# Designing a minibinder for ZntR, residue by residue

The target is the HTH-type transcriptional regulator ZntR from Pseudomonadota.

Target sequence: MFSIGEMSRRTGVKVATIRYYEGMGLIAPEGRTEGNQRRYDLAGLKRLGFIRHARDLGLPLDTIRALAALEDHDPAAHDEIHAIAQDHLKDIRDRIKRLRRLETELKRIADACDAREGAPCRILHAFGDHDQCGGAH

Starting binder sequence: GIYDPSNPDPWEGARVGPRILEDNARYLRENGGKFSYRTIKRMLQEFIEDAQELIRAYEAVDAQVAAAL

Here is the predicted structure of the unmutated complex.
């Protein structure tokens, strides 16, 4: 049995975050002490570790809840897990694309800044020009 | 950066997450006149580095997810 502090130390997940996951129904303590302190078993530790690793991969909490509901021997779970992973991969690649566009815009503004020292308003014009000519969000 | 467990997307609440980076760039656009030219250049350089770090982090996740498929 583990205290919430021991759960935190073993997984690297902060205590406040463990409480938040409990409030969302992602994790539940096995029981409580007489002093109303949360107690967790090994299954709880493994589930918290799974949540932490999935969050490190960038998965939203709703997706993690869906994956956790599929962690059994159900053959249909393999197709669902594959579909979730494919959707997540597409989302990751869309985010990379948006960040590369932002990086390009920031570099363009920085280059204009170097060429026009002492003209802060021209930096603002570079932002404006890009926004007017920009593509879809 | 700081992981935000209350955000539906764990990276959106981080100090260097995509939303925070976009907010910082917007802040500079709206308030750039308050800063020296040198300060503006430093802020832009930091924002570029933040964007590059986020891109690398997402590329690492892409590789891990793709390998699992």
């Amino acid at each position: 049995m583990f205290s919430i502090g021991e759960m935190s130390r073993r997984t690297g997940v902060k205590v406040a975050t463990i409480r938040y996951y409990e409030g969302m129904g992602l994790i539940a303590p096995e029981g409580r002490t007489e002093g109303n302190q949360r107690r967790y078993d090994l299954a709880g530790l493994k589930r918290l570790g799974f949540i932490r690793h999935a969050r490190d991969l960038g998965l939203p909490l709703d997706t993690i809840r869906a994956l956790a509901a599929l962690e059994d021997h159900d053959p249909a779970a393999h197709d669902e897990i594959h579909a979730i992973a494919q959707d997540h991969l597409k989302d990751i690649r869309d985010r990379i694309k948006r960040l590369r566009r932002l990086e390009t815009e920031l570099k363009r503004i920085a280059d204009a800044c170097d060429a026009r020292e002492g003209a802060p308003c021209r930096i603002l014009h570079a932002f404006g020009d890009h926004d007017q000519c920009g593509g879809a969000h | 950066g700081i992981y935000d467990p209350s955000n539906p997307d764990p990276w959106e609440g981080a100090r260097v997450g995509p939303r925070i980076l976009e907010d910082n760039a917007r802040y500079l656009r709206e308030n750039g006149g308050k800063f020296s030219y040198r300060t503006i250049k430093r802020m832009l350089q930091e924002f570029i580095e933040d964007a590059q770090e986020l891109i690398r982090a997402y590329e690492a996740v892409d590789a891990q997810v793709a390998a699992a498929l």

The structures and outcomes here are all model predictions, untested by experiment.

## 1. Proline in place of Tyr37

Would a binder with proline in place of Tyr37 bind more weakly or more strongly than the starting design, our first baseline?

Result: Probably neither; the predictions are roughly equal.

On the binder's second helix, Tyr37 hydrogen-bonds to the backbone of target Cys113, Asp114 and Arg116. Proline makes no lasting contact, so those bonds seem dispensable. The baseline keeps tyrosine.

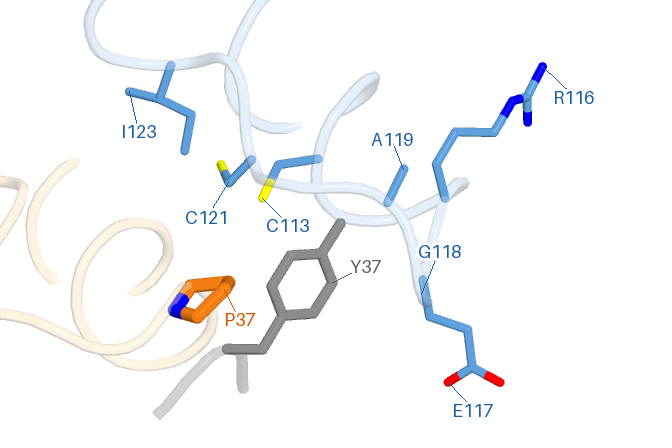
Proline (orange) in place of Tyr37 (gray), with target residues including Cys113, Arg116 and Glu117 in blue. Each close-up shows one of several predicted models, with close polar atoms joined by dashes; the text goes by what most predictions agree on, which may be fewer bonds.

## 2. Tyrosine in place of Leu69

Does tyrosine in place of Leu69 undermine what the baseline does well?

Result: Yes, predicted binding suffers.

The binder's last residue, Leu69, rests against target His82, Ala85 and Gln86. Tyrosine may be too bulky there, though the mutant cannot be placed reliably enough to tell. Leucine stays.

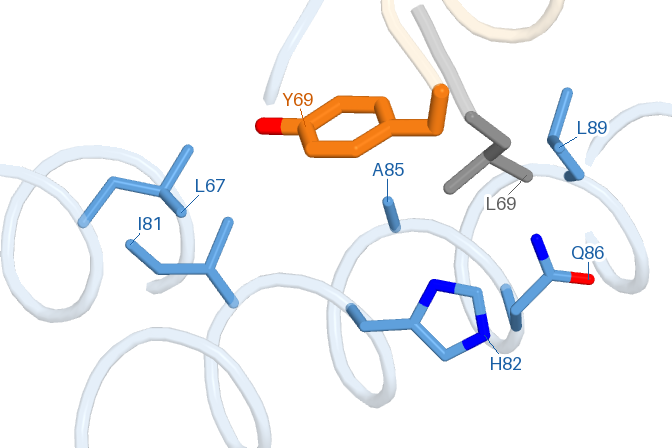
Tyrosine in place of Leu69, with target His82, Ala85 and Gln86.

## 3. Glutamine in place of Arg29

How does glutamine in place of Arg29 affect binding?

Result: Predicted binding is essentially unchanged.

Arg29, on the binder's first helix, lies against target Leu124 and Phe127. Glutamine loses the former but hydrogen-bonds to the latter's backbone as the binder shifts, perhaps an even trade. Arginine is retained.

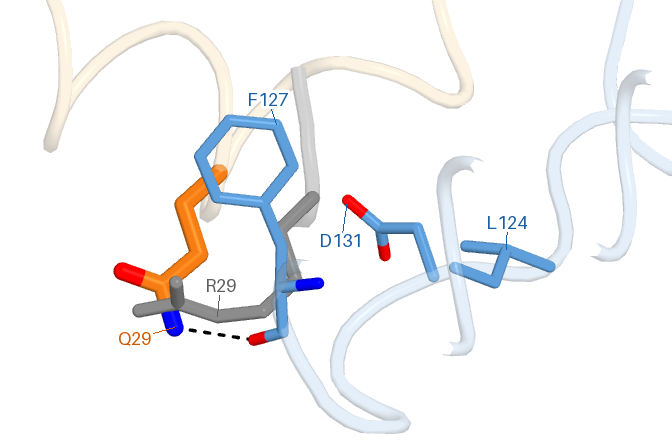
Glutamine in place of Arg29, with target Leu124 and Phe127.

## 4. Valine in place of Tyr58

Is valine in place of Tyr58 a gain, a loss or a wash?

Result: A predicted loss.

From the second helix, the binder's Tyr58 spans target Ile92, Arg95, Ile96 and Leu99. The mutant's position is uncertain, but valine is probably too short to cover this largely hydrophobic patch. Tyrosine stays.

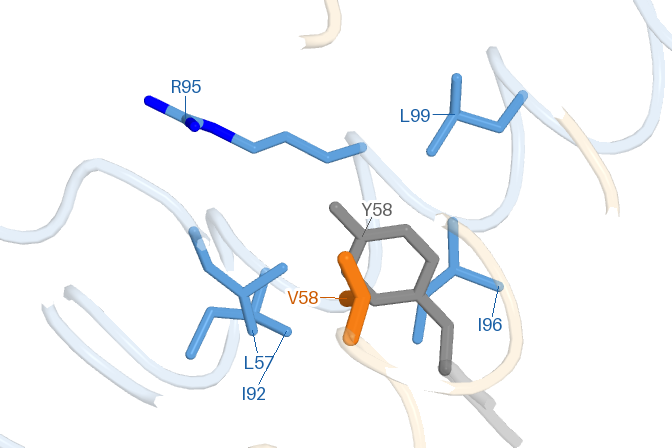
Valine in place of Tyr58, with target Ile92, Arg95, Ile96 and Leu99.

## 5. Glutamate in place of Asp62

Would glutamate in place of Asp62 weaken or strengthen binding?

Result: Strengthen it, according to the prediction.

Asp62, on the binder's second helix, touches target Leu89 and forms a salt bridge with Arg93. Glutamate, one carbon longer, keeps both and also reaches target Ile96. That reach may explain the gain, although the binder also shifts and exchanges contacts elsewhere. This mutant becomes the baseline.

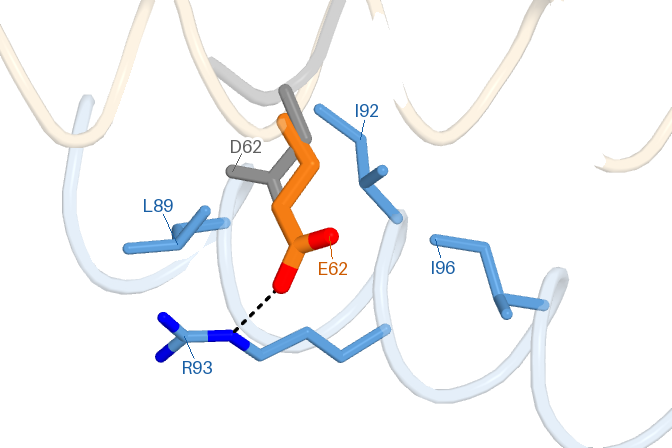
Glutamate in place of Asp62, with the old binder overlaid on the new pose beside target Leu89, Arg93 and Ile96.

## 6. Methionine in place of Tyr37

Does methionine in place of Tyr37 set the new baseline back?

Result: No, it is predicted to keep pace.

The binder's tyrosine now hydrogen-bonds to the backbone of target Cys113 and Ala115. Methionine, in a shifted pose, simply leans on Cys113, again suggesting that the bonds are optional. The replacement is not kept.

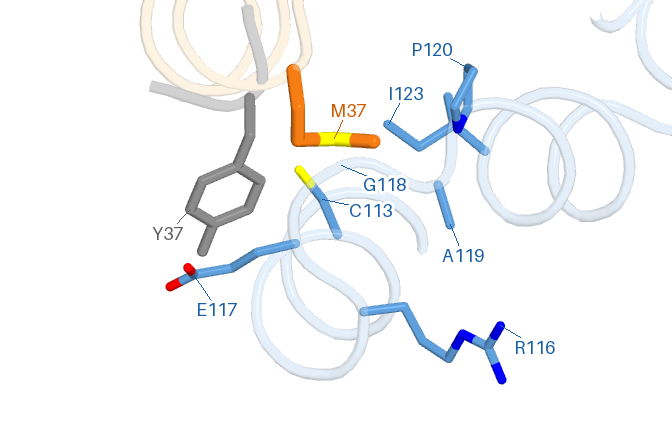
Methionine in place of Tyr37, with target Cys113, Arg116 and Glu117.

## 7. Glutamate in place of Pro10

What happens to binding with glutamate in place of Pro10?

Result: Little change is predicted.

Pro10, in the binder's opening loop, only grazes target Arg55 and Asp56. Glutamate brushes that arginine without forming a salt bridge, so little seems to be gained or lost. The baseline stands.

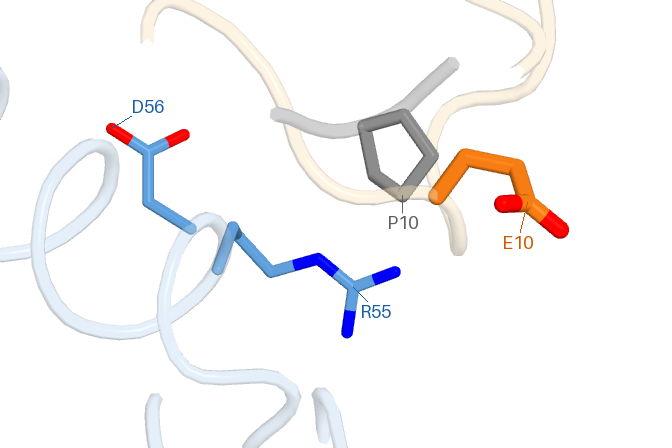
Glutamate in place of Pro10, with target Arg55 and Asp56.

## 8. Phenylalanine in place of Tyr37

A quick check on phenylalanine in place of Tyr37: gain, loss or wash?

Result: A loss in computed binding.

The binder shifts, and phenylalanine keeps contact with target Cys113 but lacks the hydroxyl that bonds to the target's backbone. Proline and methionine also give up those bonds without penalty, so the contacts do not explain this result. Tyrosine remains.

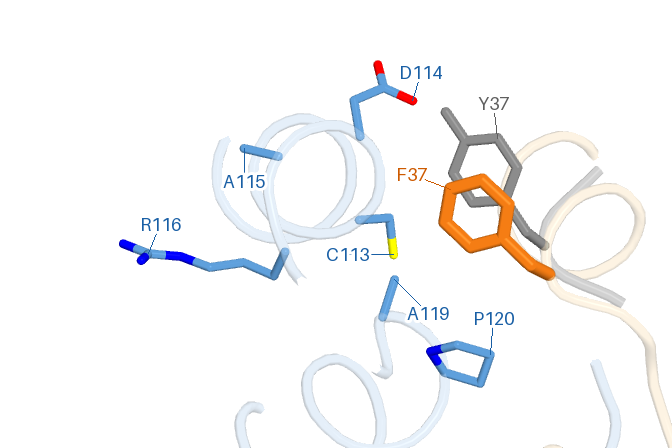
Phenylalanine in place of Tyr37, with target Cys113, Asp114 and Ala115.

## 9. Tyrosine in place of Leu69, alongside Glu62

With Glu62 in the binder, would tyrosine in place of Leu69 make binding weaker or stronger?

Result: Far weaker, the model predicts.

The terminal leucine now nestles among target Leu70, His82, Ala85 and Gln86. Tyrosine again leaves the binder without a trustworthy placement, suggesting that this site prefers a smaller, aliphatic side chain. Leucine is kept.

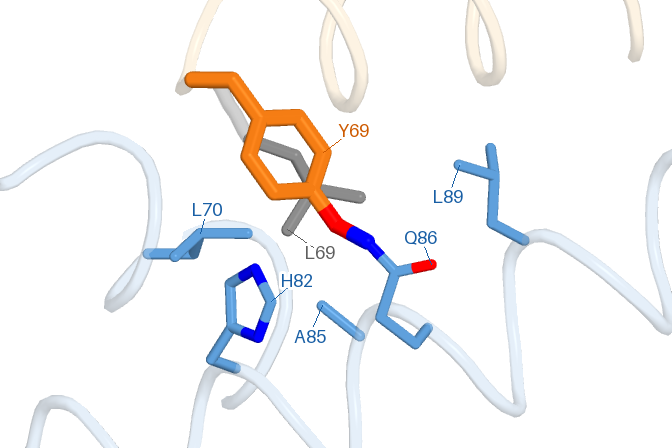
Tyrosine in place of Leu69, with target Leu70, His82, Ala85 and Gln86.

## 10. Leucine in place of Glu59

Does leucine in place of Glu59 undermine the baseline?

Result: No, it builds on it, improving predicted binding.

Glu59, on the binder's second helix, touches target Ile96 and forms a salt bridge with Arg100. Leucine gives up the bridge but may be a better hydrophobic partner for Ile96. The pose also shifts, letting binder Tyr3 and Asn7 hydrogen-bond to target Arg55, so the benefit may not be purely local. Leu59 joins the baseline.

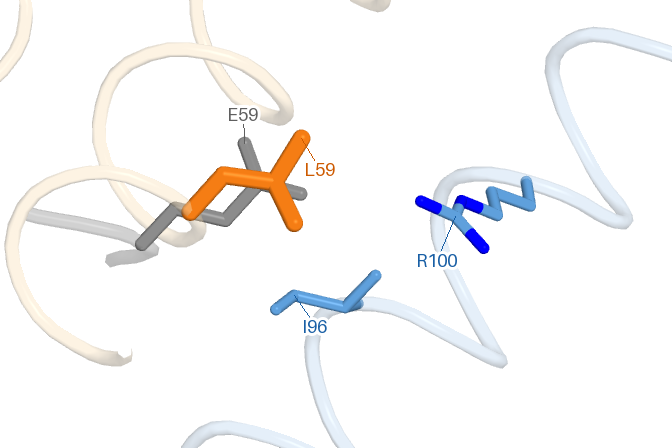
Leucine in place of Glu59, with target Ile96 and Arg100.

## 11. Tryptophan in place of Ile48

How does binding respond to tryptophan in place of Ile48?

Result: Modelled binding is impaired.

Ile48, on the binder's second helix, fits against target Leu106 and Lys107. Tryptophan trades target Leu106 for Glu103, and the binder moves, breaking its loop's hydrogen bonds to target Arg55. The large ring probably fits poorly, and isoleucine stays.

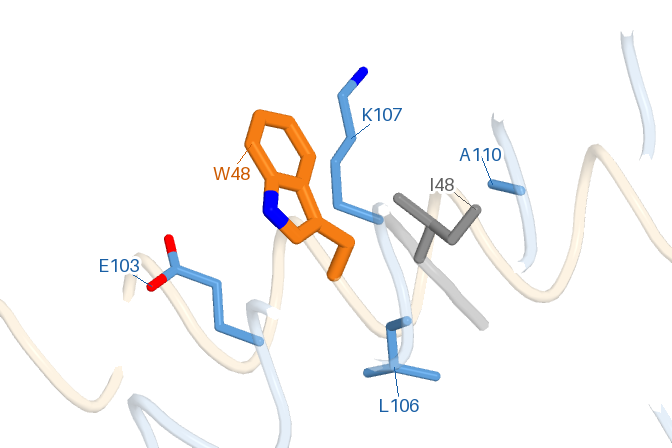
Tryptophan in place of Ile48, with target Glu103, Leu106 and Lys107.

## 12. Glutamate in place of Ala66

Does glutamate in place of Ala66 bring a gain, a loss or a wash?

Result: A predicted wash.

Late in the binder's second helix, Ala66 touches target Leu89. Glutamate keeps this contact and adds a salt bridge to target Arg93. That arginine already pairs with binder Glu62 in the baseline, so another partner may add little. Alanine remains.

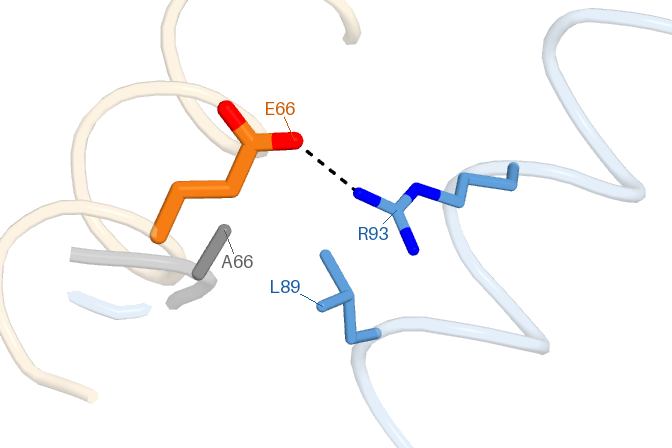
Glutamate in place of Ala66, with target Leu89 and Arg93.

## 13. Tyrosine in place of Ala51

Would the mutant with tyrosine in place of Ala51 bind more weakly or more strongly than the baseline?

Result: Far more weakly, by prediction.

Midway along the binder's second helix, Ala51 just skims target Glu103. Tyrosine reaches target Leu102, while binder Leu44 swaps target Ile109 for Ile123 and the opening loop loses contacts. The added bulk may disturb how the helix sits. The replacement is dropped.

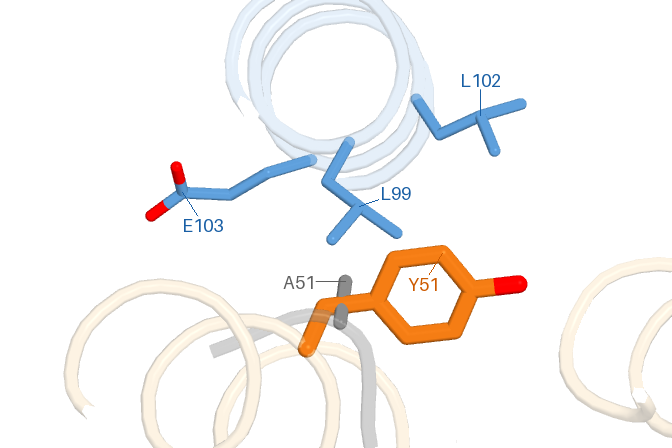
Tyrosine in place of Ala51, with target Leu99, Leu102 and Glu103.

## 14. Leucine in place of Ser6

Does leucine in place of Ser6 erode what the baseline does well?

Result: No, predicted binding holds level.

Ser6, in the binder's opening loop, touches target Thr17. Leucine instead meets target Tyr20 and hydrogen-bonds to it through its own backbone. One foothold seems as good as the other, and serine stays.

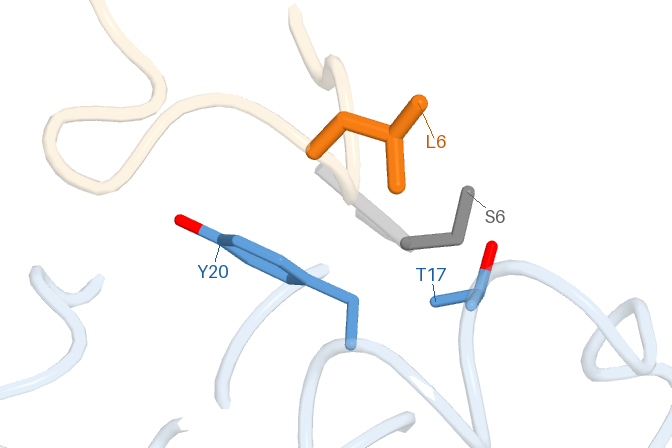
Leucine in place of Ser6, with the old binder overlaid on the new pose beside target Thr17 and Tyr20.

## 15. Tryptophan in place of Asp9

What does tryptophan in place of Asp9 do to binding?

Result: Computed binding stays about the same.

The binder's Asp9, in the same loop, makes only glancing contact with target Arg55. Tryptophan settles against target Gly58, but binder Tyr3 loses its hydrogen bond to target Arg55, possibly cancelling any benefit. Aspartate is retained.

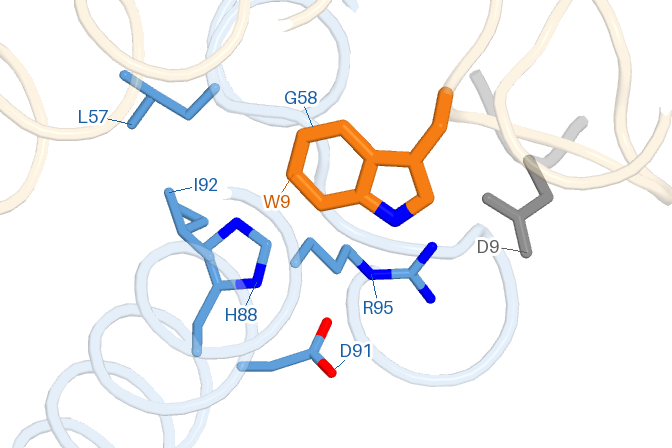
Tryptophan in place of Asp9, with the old binder overlaid on the new pose beside target Leu57, Gly58 and Arg95.

## 16. Glutamine in place of Pro18

Glutamine in place of Pro18: gain, loss or wash?

Result: A predicted gain.

Pro18, in the binder's first helix, hardly reaches target Leu99. Glutamine lies against target Leu99 and Arg95, hydrogen-bonding to both the arginine's backbone and its side chain, while the opening loop exchanges some contacts. The new bonds probably help, as may removing a proline from a helix. Gln18 enters the baseline.

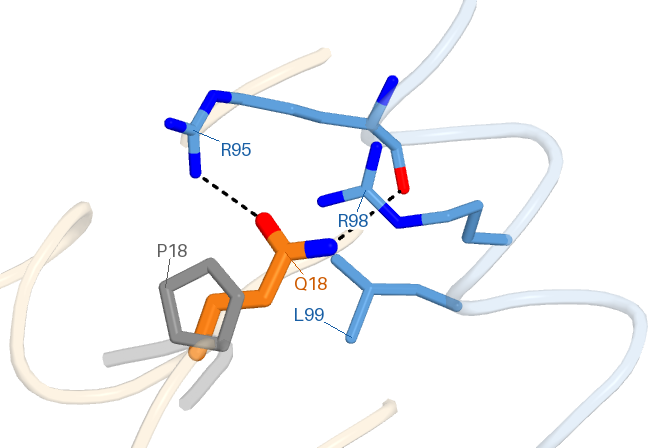
Glutamine in place of Pro18, with target Arg95, Arg98 and Leu99.

## 17. Tyrosine in place of Gly32

Would tyrosine in place of Gly32 make binding weaker or stronger?

Result: Weaker binding is expected.

Gly32, in the binder's first helix, has no persistent contact with the target. Tyrosine reaches target Leu124, but binder Leu44 loses target Leu106, and binder Tyr58 loses its hydrogen bond to target Arg95. Those central contacts may matter more than the new one. Glycine stays.

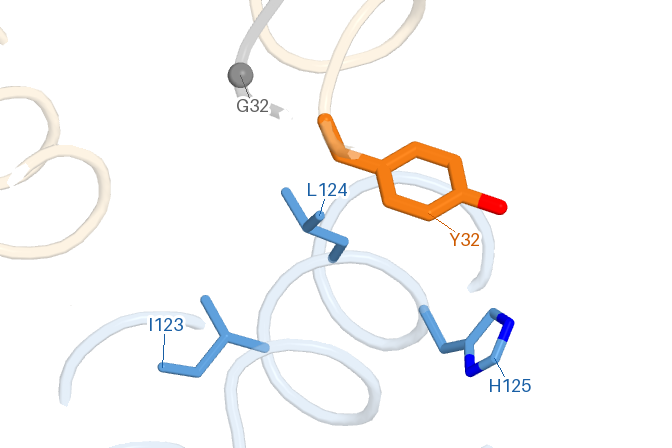
Tyrosine in place of Gly32, with target Ile123, Leu124 and His125.

## What ZntR wants from a binder

The best design carries glutamine in place of Pro18, leucine in place of Glu59 and glutamate in place of Asp62. It is predicted to bind far better than the start.

Final binder sequence: GIYDPSNPDPWEGARVGQRILEDNARYLRENGGKFSYRTIKRMLQEFIEDAQELIRAYLAVEAQVAAAL

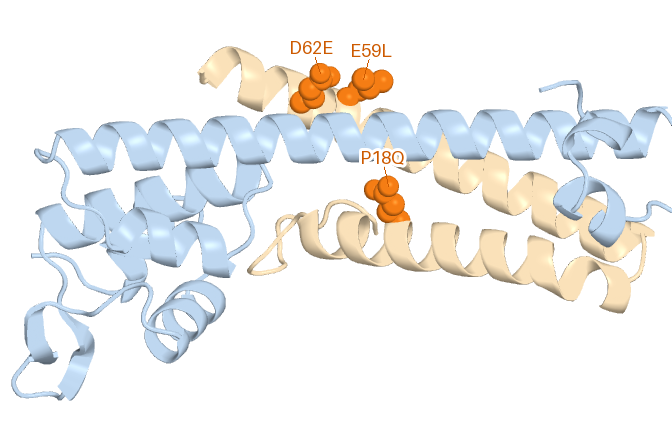
The final complex, with the target pale blue, the binder pale orange and side chains that differ from the start as orange spheres.

The predictions favor a hydrophobic face along the binder's second helix. Leu44, Ile48, Ile55, Tyr58, Leu59, Val65 and the terminal Leu69 follow a target strip that includes Leu89, Ile92, Ile96, Leu99, Leu106 and Ile109. Among the side chains compared, the binder does best with isoleucine at 48, a small alanine at 51, a broad tyrosine at 58 and leucine at both 59 and 69.

Beside that face, they favor polar side chains with enough reach: binder Glu62 pairs with target Arg93 while touching Ile96, and binder Gln18 hydrogen-bonds to target Arg95. A salt bridge alone promises little, since adding one at binder position 66 is neutral and trading one for leucine at 59 helps.

The opening loop tolerates the replacements tried at 6, 9 and 10, as does position 29 with glutamine. Position 37 accepts proline or methionine, though phenylalanine does worse. Otherwise, the predictions argue against shrinking binder Tyr58 to valine and against large aromatic rings at 32, 48 and especially 51 and 69.